# Designing a minibinder against an AraC family regulator

The surface this binder covered was a largely hydrophobic stretch of β-strands on an AraC family transcriptional regulator from Gammaproteobacteria. The binder, a 93-residue miniprotein, laid helices across the strands and ran a strand of its own along one edge.

Target sequence: MIGLRLDGYDPDLHHDAAVAFCIRARDDELFSPRHQHRKGQLILALHGAITCEVENAMWMVPPQYAVWLPGSLPHSNHVTAGAELCFFIY

Starting binder: MTAEEYRRLLGEEDEELERELLESALEVIDTNDFSDDEAAIIIGVVVAAGEIPEQQRDDPSEVPTIILRLTPDGTVVIEWEAGGKTYRTQFRV

In silico complex, binder last:
Amino acid sequence: MIGLRLDGYDPDLHHDAAVAFCIRARDDELFSPRHQHRKGQLILALHGAITCEVENAMWMVPPQYAVWLPGSLPHSNHVTAGAELCFFIY
Amino acid sequence: MTAEEYRRLLGEEDEELERELLESALEVIDTNDFSDDEAAIIIGVVVAAGEIPEQQRDDPSEVPTIILRLTPDGTVVIEWEAGGKTYRTQFRV
Repeated sequence: MIGLRLDGYDPDLHHDAAVAFCIRARDDELFSPRHQHRKGQLILALHGAITCEVENAMWMVPPQYAVWLPGSLPHSNHVTAGAELCFFIY
Repeated sequence: MTAEEYRRLLGEEDEELERELLESALEVIDTNDFSDDEAAIIIGVVVAAGEIPEQQRDDPSEVPTIILRLTPDGTVVIEWEAGGKTYRTQFRV
């Protein structure tokens, strides 16, 4: 289980076109500080929520919702405790 | 929907990125312990994301949102907004 620190993974360095993974935030909320990458990402919430903040907007993504963040868009994420999320980066 | 049925959907896609995203979703499903309902939602959102127009997908000023509903009869209903328009599609699990 990867915690708040997703910044050790750089999707732009991966040669495969798409990368997918799931995150389960157990007892603690998670923060991903502002970052960007060339690939876009699809964020799906299955349980809990993730809040994505970009330059001029903020989205809370509850269960049954997803957002597509276009590539090269700076963003940060806040993940509620107990959330279950899937990320698809391509 | 079985993994083989999902792979047949891949063969109907005409864009490389959409196919790769669906393949990634199938891998996530195969390597995790998701319920059938969760797997249907994962596939549904990937299908909807693949239908976002390329210009909007690559536009950093636009963040398309996607809403999924799994009905009791096993239909996944997918709605999304992009470029000021609302789109809807559905498929049976």

At the start, the binder's second helix rested on target Ala20, Phe88 and Tyr90, and its third on target Leu42, Leu44, Cys86 and Phe88. Its first strand paired with target Gln64, Ala66 and Trp68.

All structures and binding changes here came from a computer model's assessment of each variant's interface, not from measurement. Each round was built on, and compared with, the best design so far, called the baseline.

## Round 1: E38W

E38W made the binder bind far worse in the prediction. Glu38, in the third helix, had hydrogen-bonded to target His47 while sitting near the like-charged target Glu84. Tryptophan removed that charge, but the variant could no longer be placed reliably on the target. Losing the hydrogen bond and adding a bulky ring probably outweighed any relief from repulsion.

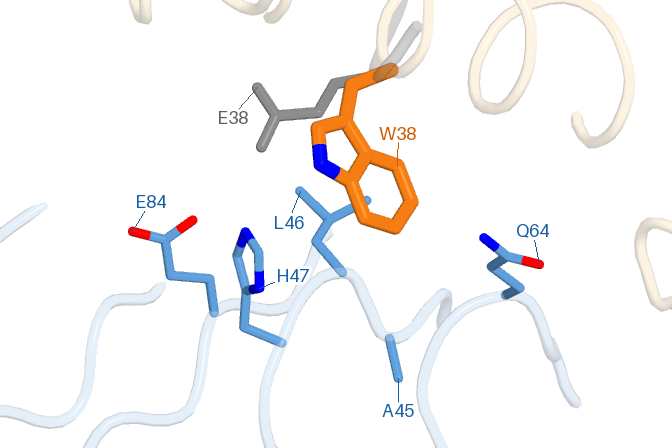
E38W near target Leu46, His47 and Glu84, with the old side chain in gray, the new one in orange and target residues in blue. Only one of the repeated predictions is pictured each time, with dashes for its possible hydrogen bonds; the text follows the consensus of the predictions, so the two can differ.

## Round 2: I66T and I67V

The I66T/I67V variant looked like a worse binder than the baseline in the model. In the binder's first strand, Ile66 had paired its backbone with target Ala66 and packed against it, while Ile67 lay on target Tyr65. The variant's position was uncertain. Both replacements suit a strand, so the polar hydroxyl at 66 or the reduced bulk at 67 may have mattered, but the two could not be separated.

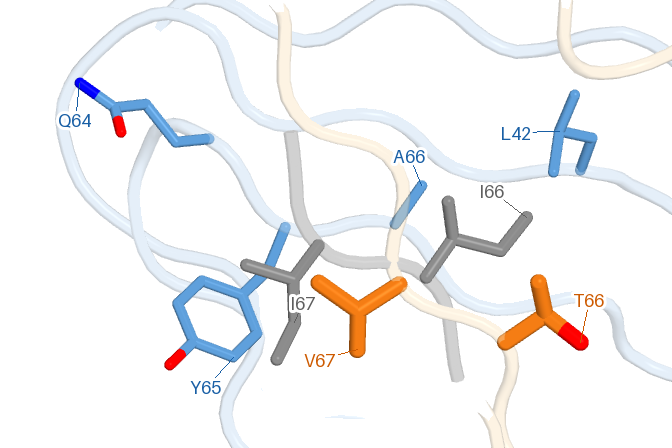
I66T and I67V, overlaid on the earlier design's pose, with target Leu42, Gln64, Tyr65 and Ala66.

## Round 3: F34H and I42L

The takeaway for F34H with I42L was that predicted binding deteriorated sharply. Binder Phe34 had reached from a loop onto target Cys22 and Leu46, and Ile42, in the third helix, had touched target Cys86. No dependable binding arrangement emerged. Histidine is more polar than phenylalanine and leucine branches differently from isoleucine, so either could have spoiled the fit.

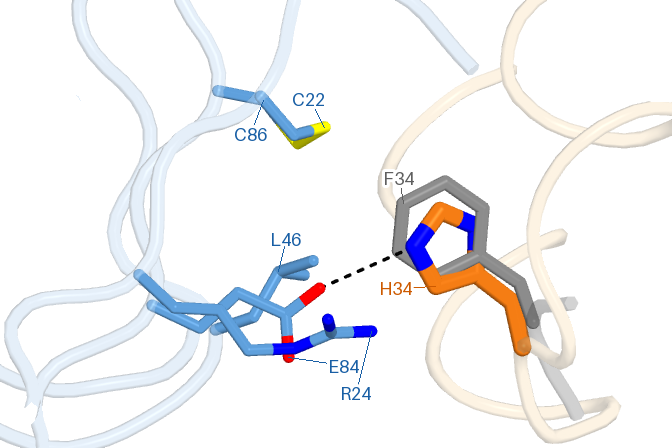
F34H with target Cys22, Arg24, Leu46, Glu84 and Cys86.

## Round 4: E20A and S24D

What E20A and S24D did, basically, was leave predicted binding about where it was. In the second helix, Glu20 had only grazed target Ala17 and Ala18, and alanine still brushed Ala17. Ser24 had rested on target Ala20; aspartate kept that contact and also reached Phe88. The added contact brought no evident gain, and the baseline stayed.

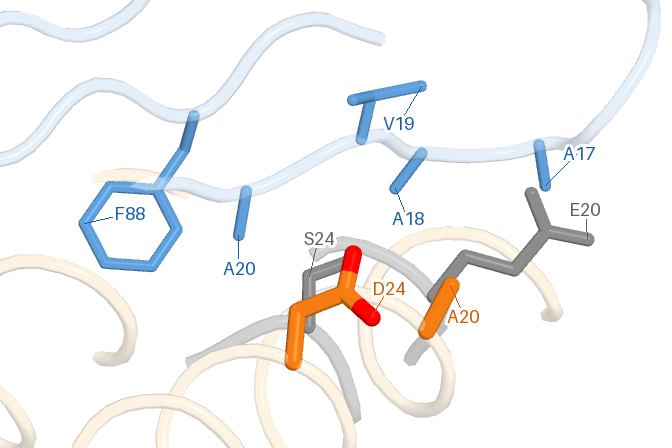
E20A and S24D beside target Ala17, Ala18, Val19, Ala20 and Phe88.

## Round 5: A25L and F34E

Together, A25L and F34E made modelled binding far worse. Ala25, in the second helix, had made only glancing contact with target Phe88, while Phe34 covered target Cys22 and Leu46. The model found no convincing placement for the variant. A carboxylate is a poor match for that nonpolar patch, though crowding by the larger Leu25 could also have contributed.

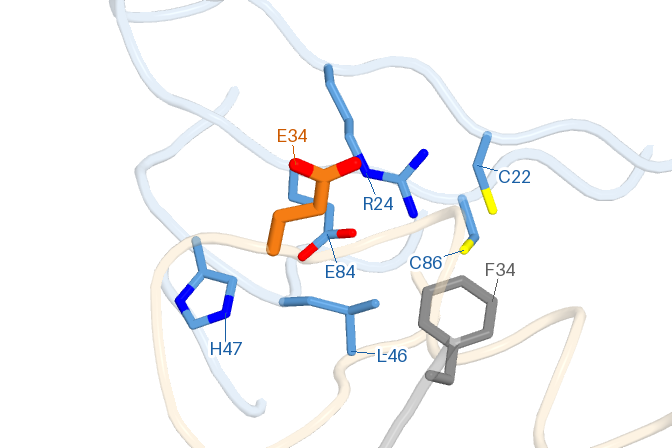
F34E, overlaid on the earlier design's pose, with target Cys22, Arg24, Leu46 and Glu84.

## Round 6: F34L

The F34L variant was predicted to be a worse binder than the baseline. Leucine kept the loop position hydrophobic, yet the docking became uncertain. With no second substitution involved, this suggested that greasiness alone was not enough over target Cys22 and Leu46, and that the size or flat shape of the phenyl ring counted.

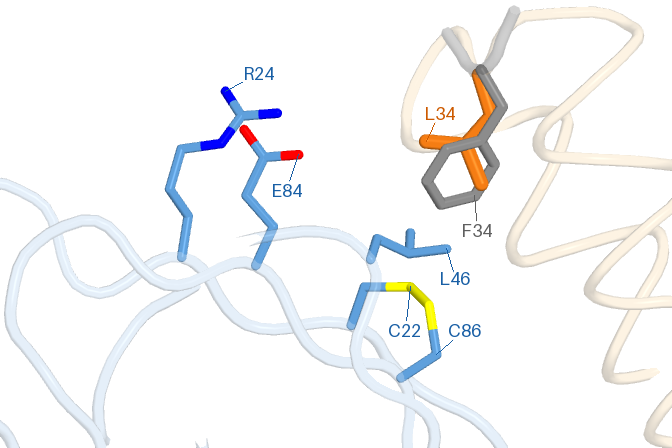
F34L with target Cys22, Arg24, Leu46 and Cys86.

## Round 7: P64V

For P64V, the takeaway was a large improvement in predicted binding. Pro64, at the start of the binder's first strand, had packed against target Trp68 and hydrogen-bonded to it backbone to backbone. Valine did the same, so its contacts did not explain the gain. Proline has a constrained backbone and no amide hydrogen, whereas β-branched valine favors strands, so a better-formed strand was a plausible cause. P64V became part of the baseline.

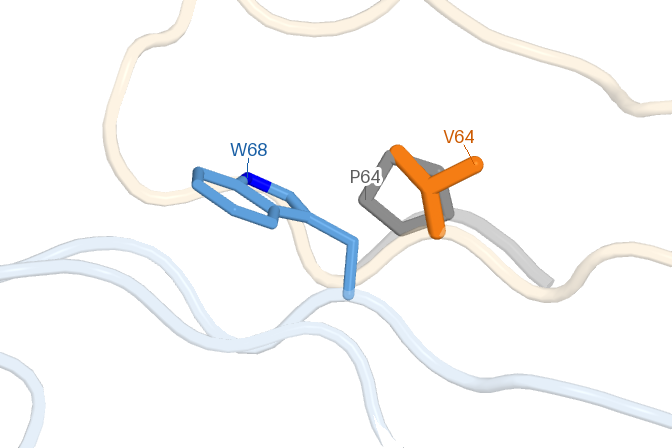
P64V against target Trp68.

## Round 8: I42T and V45A

The basic effect of I42T with V45A was to cut predicted binding severely. In the new baseline, binder Ile42 touched target Leu44, Leu46, Cys86 and Phe88, and Val45 touched Leu42, Leu44 and Phe88. Neither replacement held a stable contact. The binder shifted, its Leu21 left target Phe88, and its Asn32 lost a hydrogen bond to target Arg24. Shrinking both side chains, and making one polar, probably undermined the third helix's hydrophobic footing.

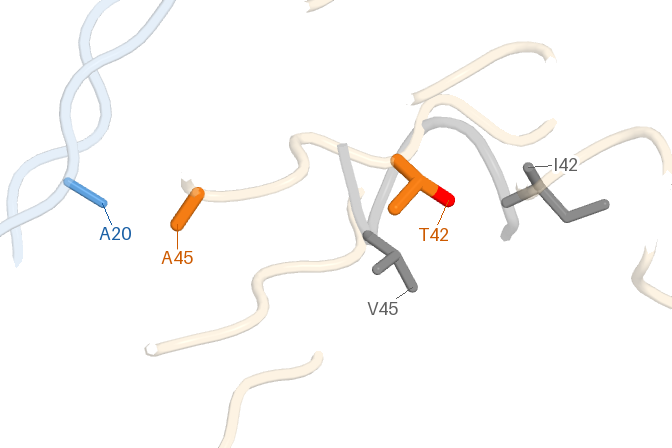
I42T and V45A, with the old binder overlaid on the new pose and target Ala20 shown.

## Round 9: E20R

E20R made the binder a worse predicted partner for the target. Glutamate and arginine both just skimmed target Asp16, Ala17 and Ala18. A positive charge near Asp16 might have seemed attractive, but no salt bridge appeared, and the unchanged contacts left the decline unexplained.

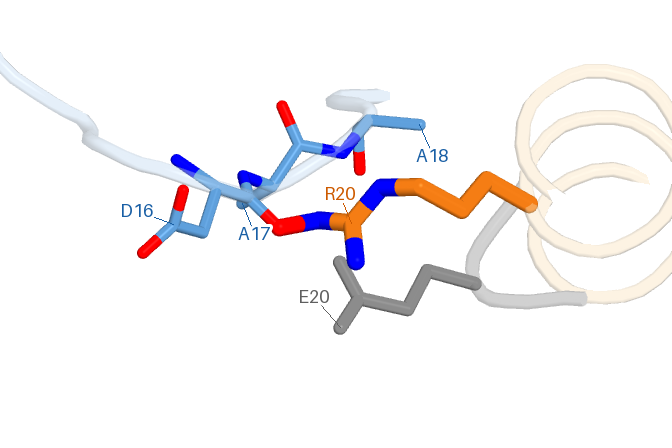
E20R near target Asp16, Ala17 and Ala18.

## Round 10: V28L and L68M

In the model, the V28L/L68M variant looked weaker than the baseline. Val28, in the second helix, had touched target Ala20, Phe21 and Cys22, and leucine extended this to Cys86 and Phe88. Met68 kept Leu68's backbone hydrogen bond to target Gln64 and added packing against Leu44 and Tyr65.

Elsewhere, binder Ala49 gained target Leu42, but binder Ile42 lost target Leu46 and Val45 lost Phe88. One or both new side chains may have nudged the third helix out of its best fit.

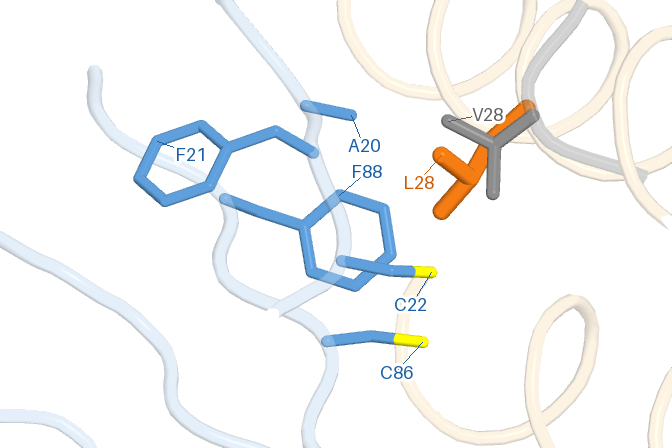
V28L with target Ala20, Phe21, Cys22, Cys86 and Phe88.

## Round 11: I42Q and I67E

The upshot of I42Q with I67E was a steep fall in expected binding. Binder Ile42 had sat among target Leu44, Leu46, Cys86 and Phe88, and Ile67 on target Tyr65. The variant had no trustworthy docked position. Both substitutions put polar groups at hydrophobic contacts. Glutamine in such nonpolar surroundings seemed the likelier problem, although the pair could not establish that.

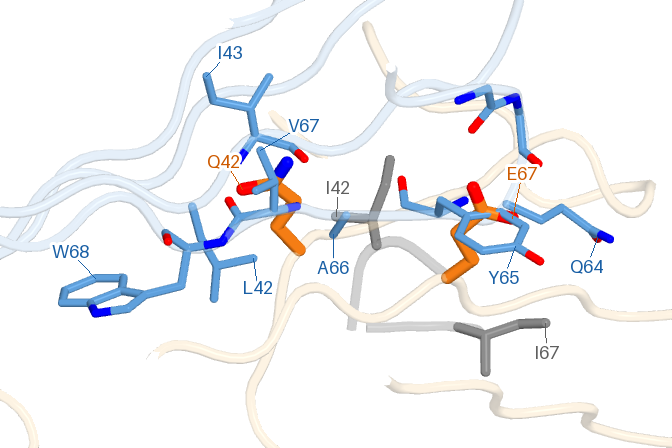
I42Q and I67E, overlaid on the earlier design's pose, with target residues including Leu42, Gln64, Tyr65 and Trp68.

## Round 12: E38T

What E38T did was reduce predicted binding. Threonine packed against target Leu46 but gave up glutamate's hydrogen bond to His47, and binder Ile42 lost touch with target Cys86. Both a large and a small neutral residue had now fallen short here, suggesting that reaching His47 was worth the proximity to target Glu84.

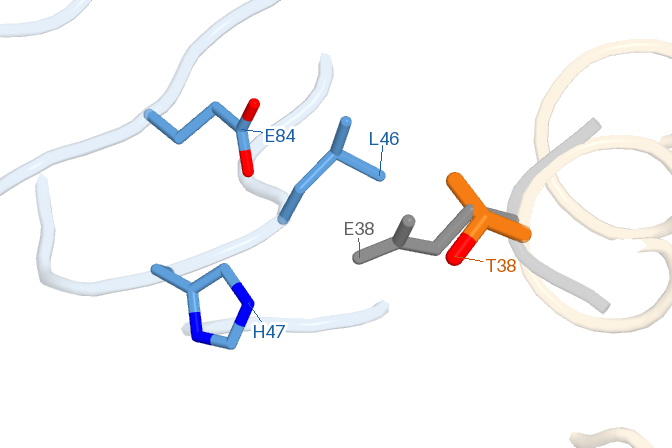
E38T with target Leu46, His47 and Glu84.

## Round 13: E15D and I66V

E15D and I66V together made the binder bind better in the prediction. Loop position 15 had no lasting target contact as either glutamate or aspartate. Val66 kept isoleucine's backbone pairing and packing with target Ala66, and binder Ile52 gained contact with target Leu42.

Unlike the threonine tried earlier, valine trimmed the side chain while staying nonpolar, which may have let the third helix settle closer. An indirect effect of Asp15 could not be excluded, and both substitutions joined the baseline.

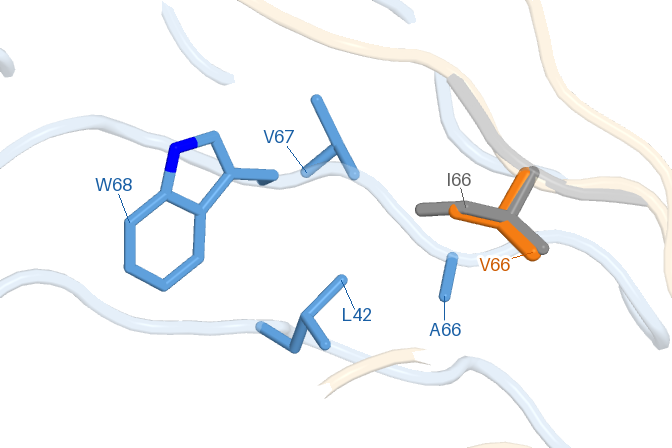
I66V with target Leu42, Ala66, Val67 and Trp68.

## Round 14: I67R

The I67R variant looked like neither a better nor a worse binder in the model. Arginine lay against target Tyr65 as isoleucine had, presumably because its long side chain could also cover an aromatic ring. This strand position therefore tolerated at least a positive charge. The baseline kept Ile67.

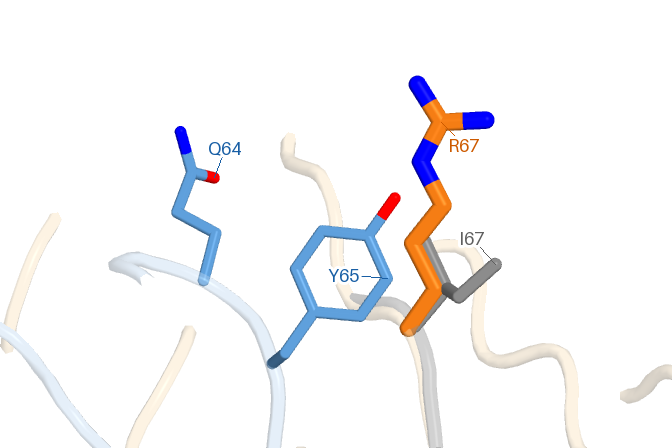
I67R beside target Gln64 and Tyr65.

## Round 15: Q56E

The takeaway for Q56E was that predicted binding deteriorated. Gln56, in the third helix, had both hydrogen-bonded to target Trp68 and packed against it, whereas glutamate made no persistent contact. The two are almost the same shape, so the likely cause was chemical: glutamate cannot donate a side-chain hydrogen bond, and its charge is costly to pull out of water.

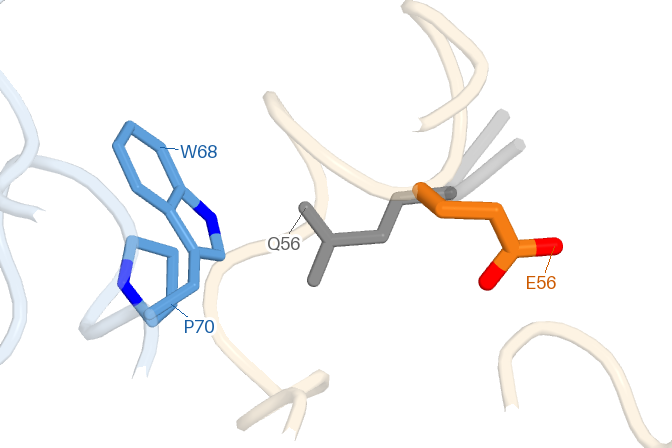
Q56E near target Trp68 and Pro70.

## Round 16: Q56E and S61G

Combining Q56E with S61G reduced modelled binding drastically. Glu56 again lost the hold on target Trp68. In the following loop, Ser61 had lightly brushed target Pro70, and glycine brushed Pro70 and Leu73. The drop exceeded that for Q56E alone, implying an extra cost from S61G in this combination. Those faint contacts did not account for it, but a floppier loop might have.

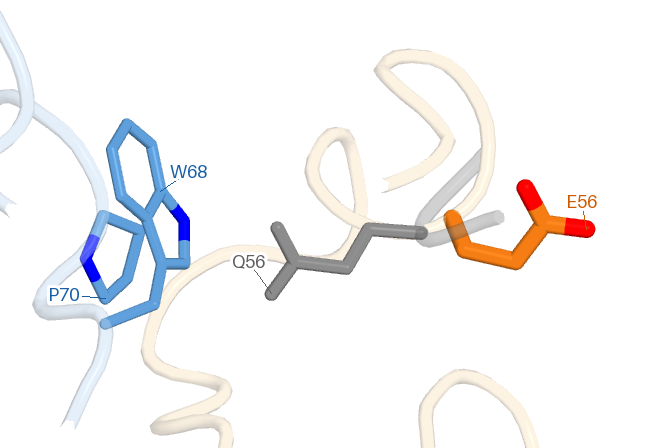
Q56E in the double variant, with target Trp68 and Pro70.

## Round 17: I52V

I52V made predicted binding far worse. Ile52, in the third helix, had spanned target Leu42 and Trp68, while the shorter valine reached only Trp68. Binder Glu20 and Leu68 gained packing against target Ala17 and Gln64, respectively. However, binder Leu21 lost target Val19, Val45 lost Phe88, and Ser24 lost its hydrogen bond to the backbone of Ala20. Removing a single carbon apparently unsettled both helices.

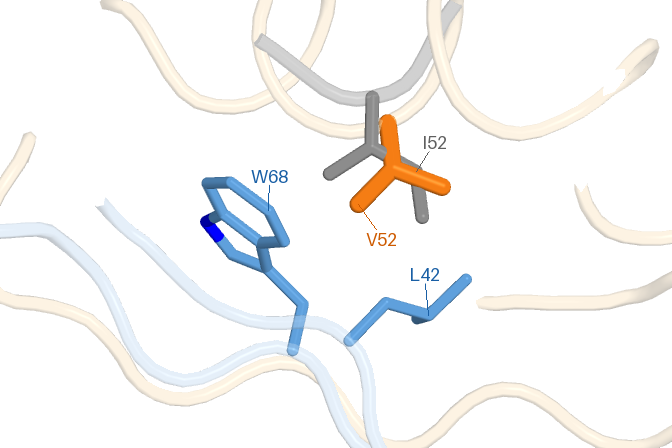
I52V with target Leu42 and Trp68.

## The resulting design

The best design was the one from round 13, carrying E15D, P64V and I66V. It had a confidently modelled interface and was predicted to bind far better than the starting binder.

Final binder: MTAEEYRRLLGEEDDELERELLESALEVIDTNDFSDDEAAIIIGVVVAAGEIPEQQRDDPSEVVTVILRLTPDGTVVIEWEAGGKTYRTQFRV

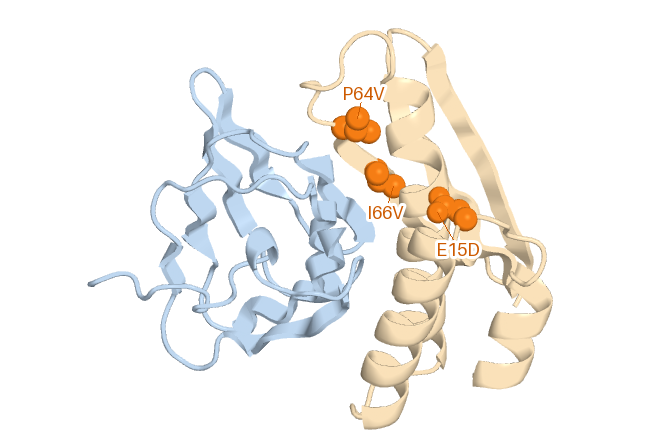
The whole final complex, with the target in pale blue, the binder in pale orange and side chains that differ from the start as orange spheres.

## What this target wants from a binder

The predictions favored a binder strand paired with target Gln64, Ala66 and Trp68. Valine at binder position 64, in place of proline, gave the clearest gain. Valine also suited 66, though it was only tested alongside E15D, and 67 accepted isoleucine or arginine against target Tyr65.

Across the hydrophobic face, they favored closely fitted nonpolar side chains: binder Phe34 over target Cys22 and Leu46, and binder Ile52 between target Leu42 and Trp68. Binder Ile42 and Val45 covered the patch around target Leu44 and Phe88 and also looked worth keeping, although they were only changed in paired substitutions. Binder Leu21, never varied, lay against target Phe88 and Tyr90.

Among the polar contacts, the predictions favored binder Glu38 for target His47 and neutral Gln56 for target Trp68. They argued against giving up those hydrogen bonds, shortening Ile52, replacing the Phe34 ring, putting arginine at binder position 20, or bringing polar groups onto the hydrophobic face. Extra bulk, tried at binder positions 28 and 68 together, added contacts yet lowered predicted binding, so fit seemed to matter more than touching as much of the target as possible.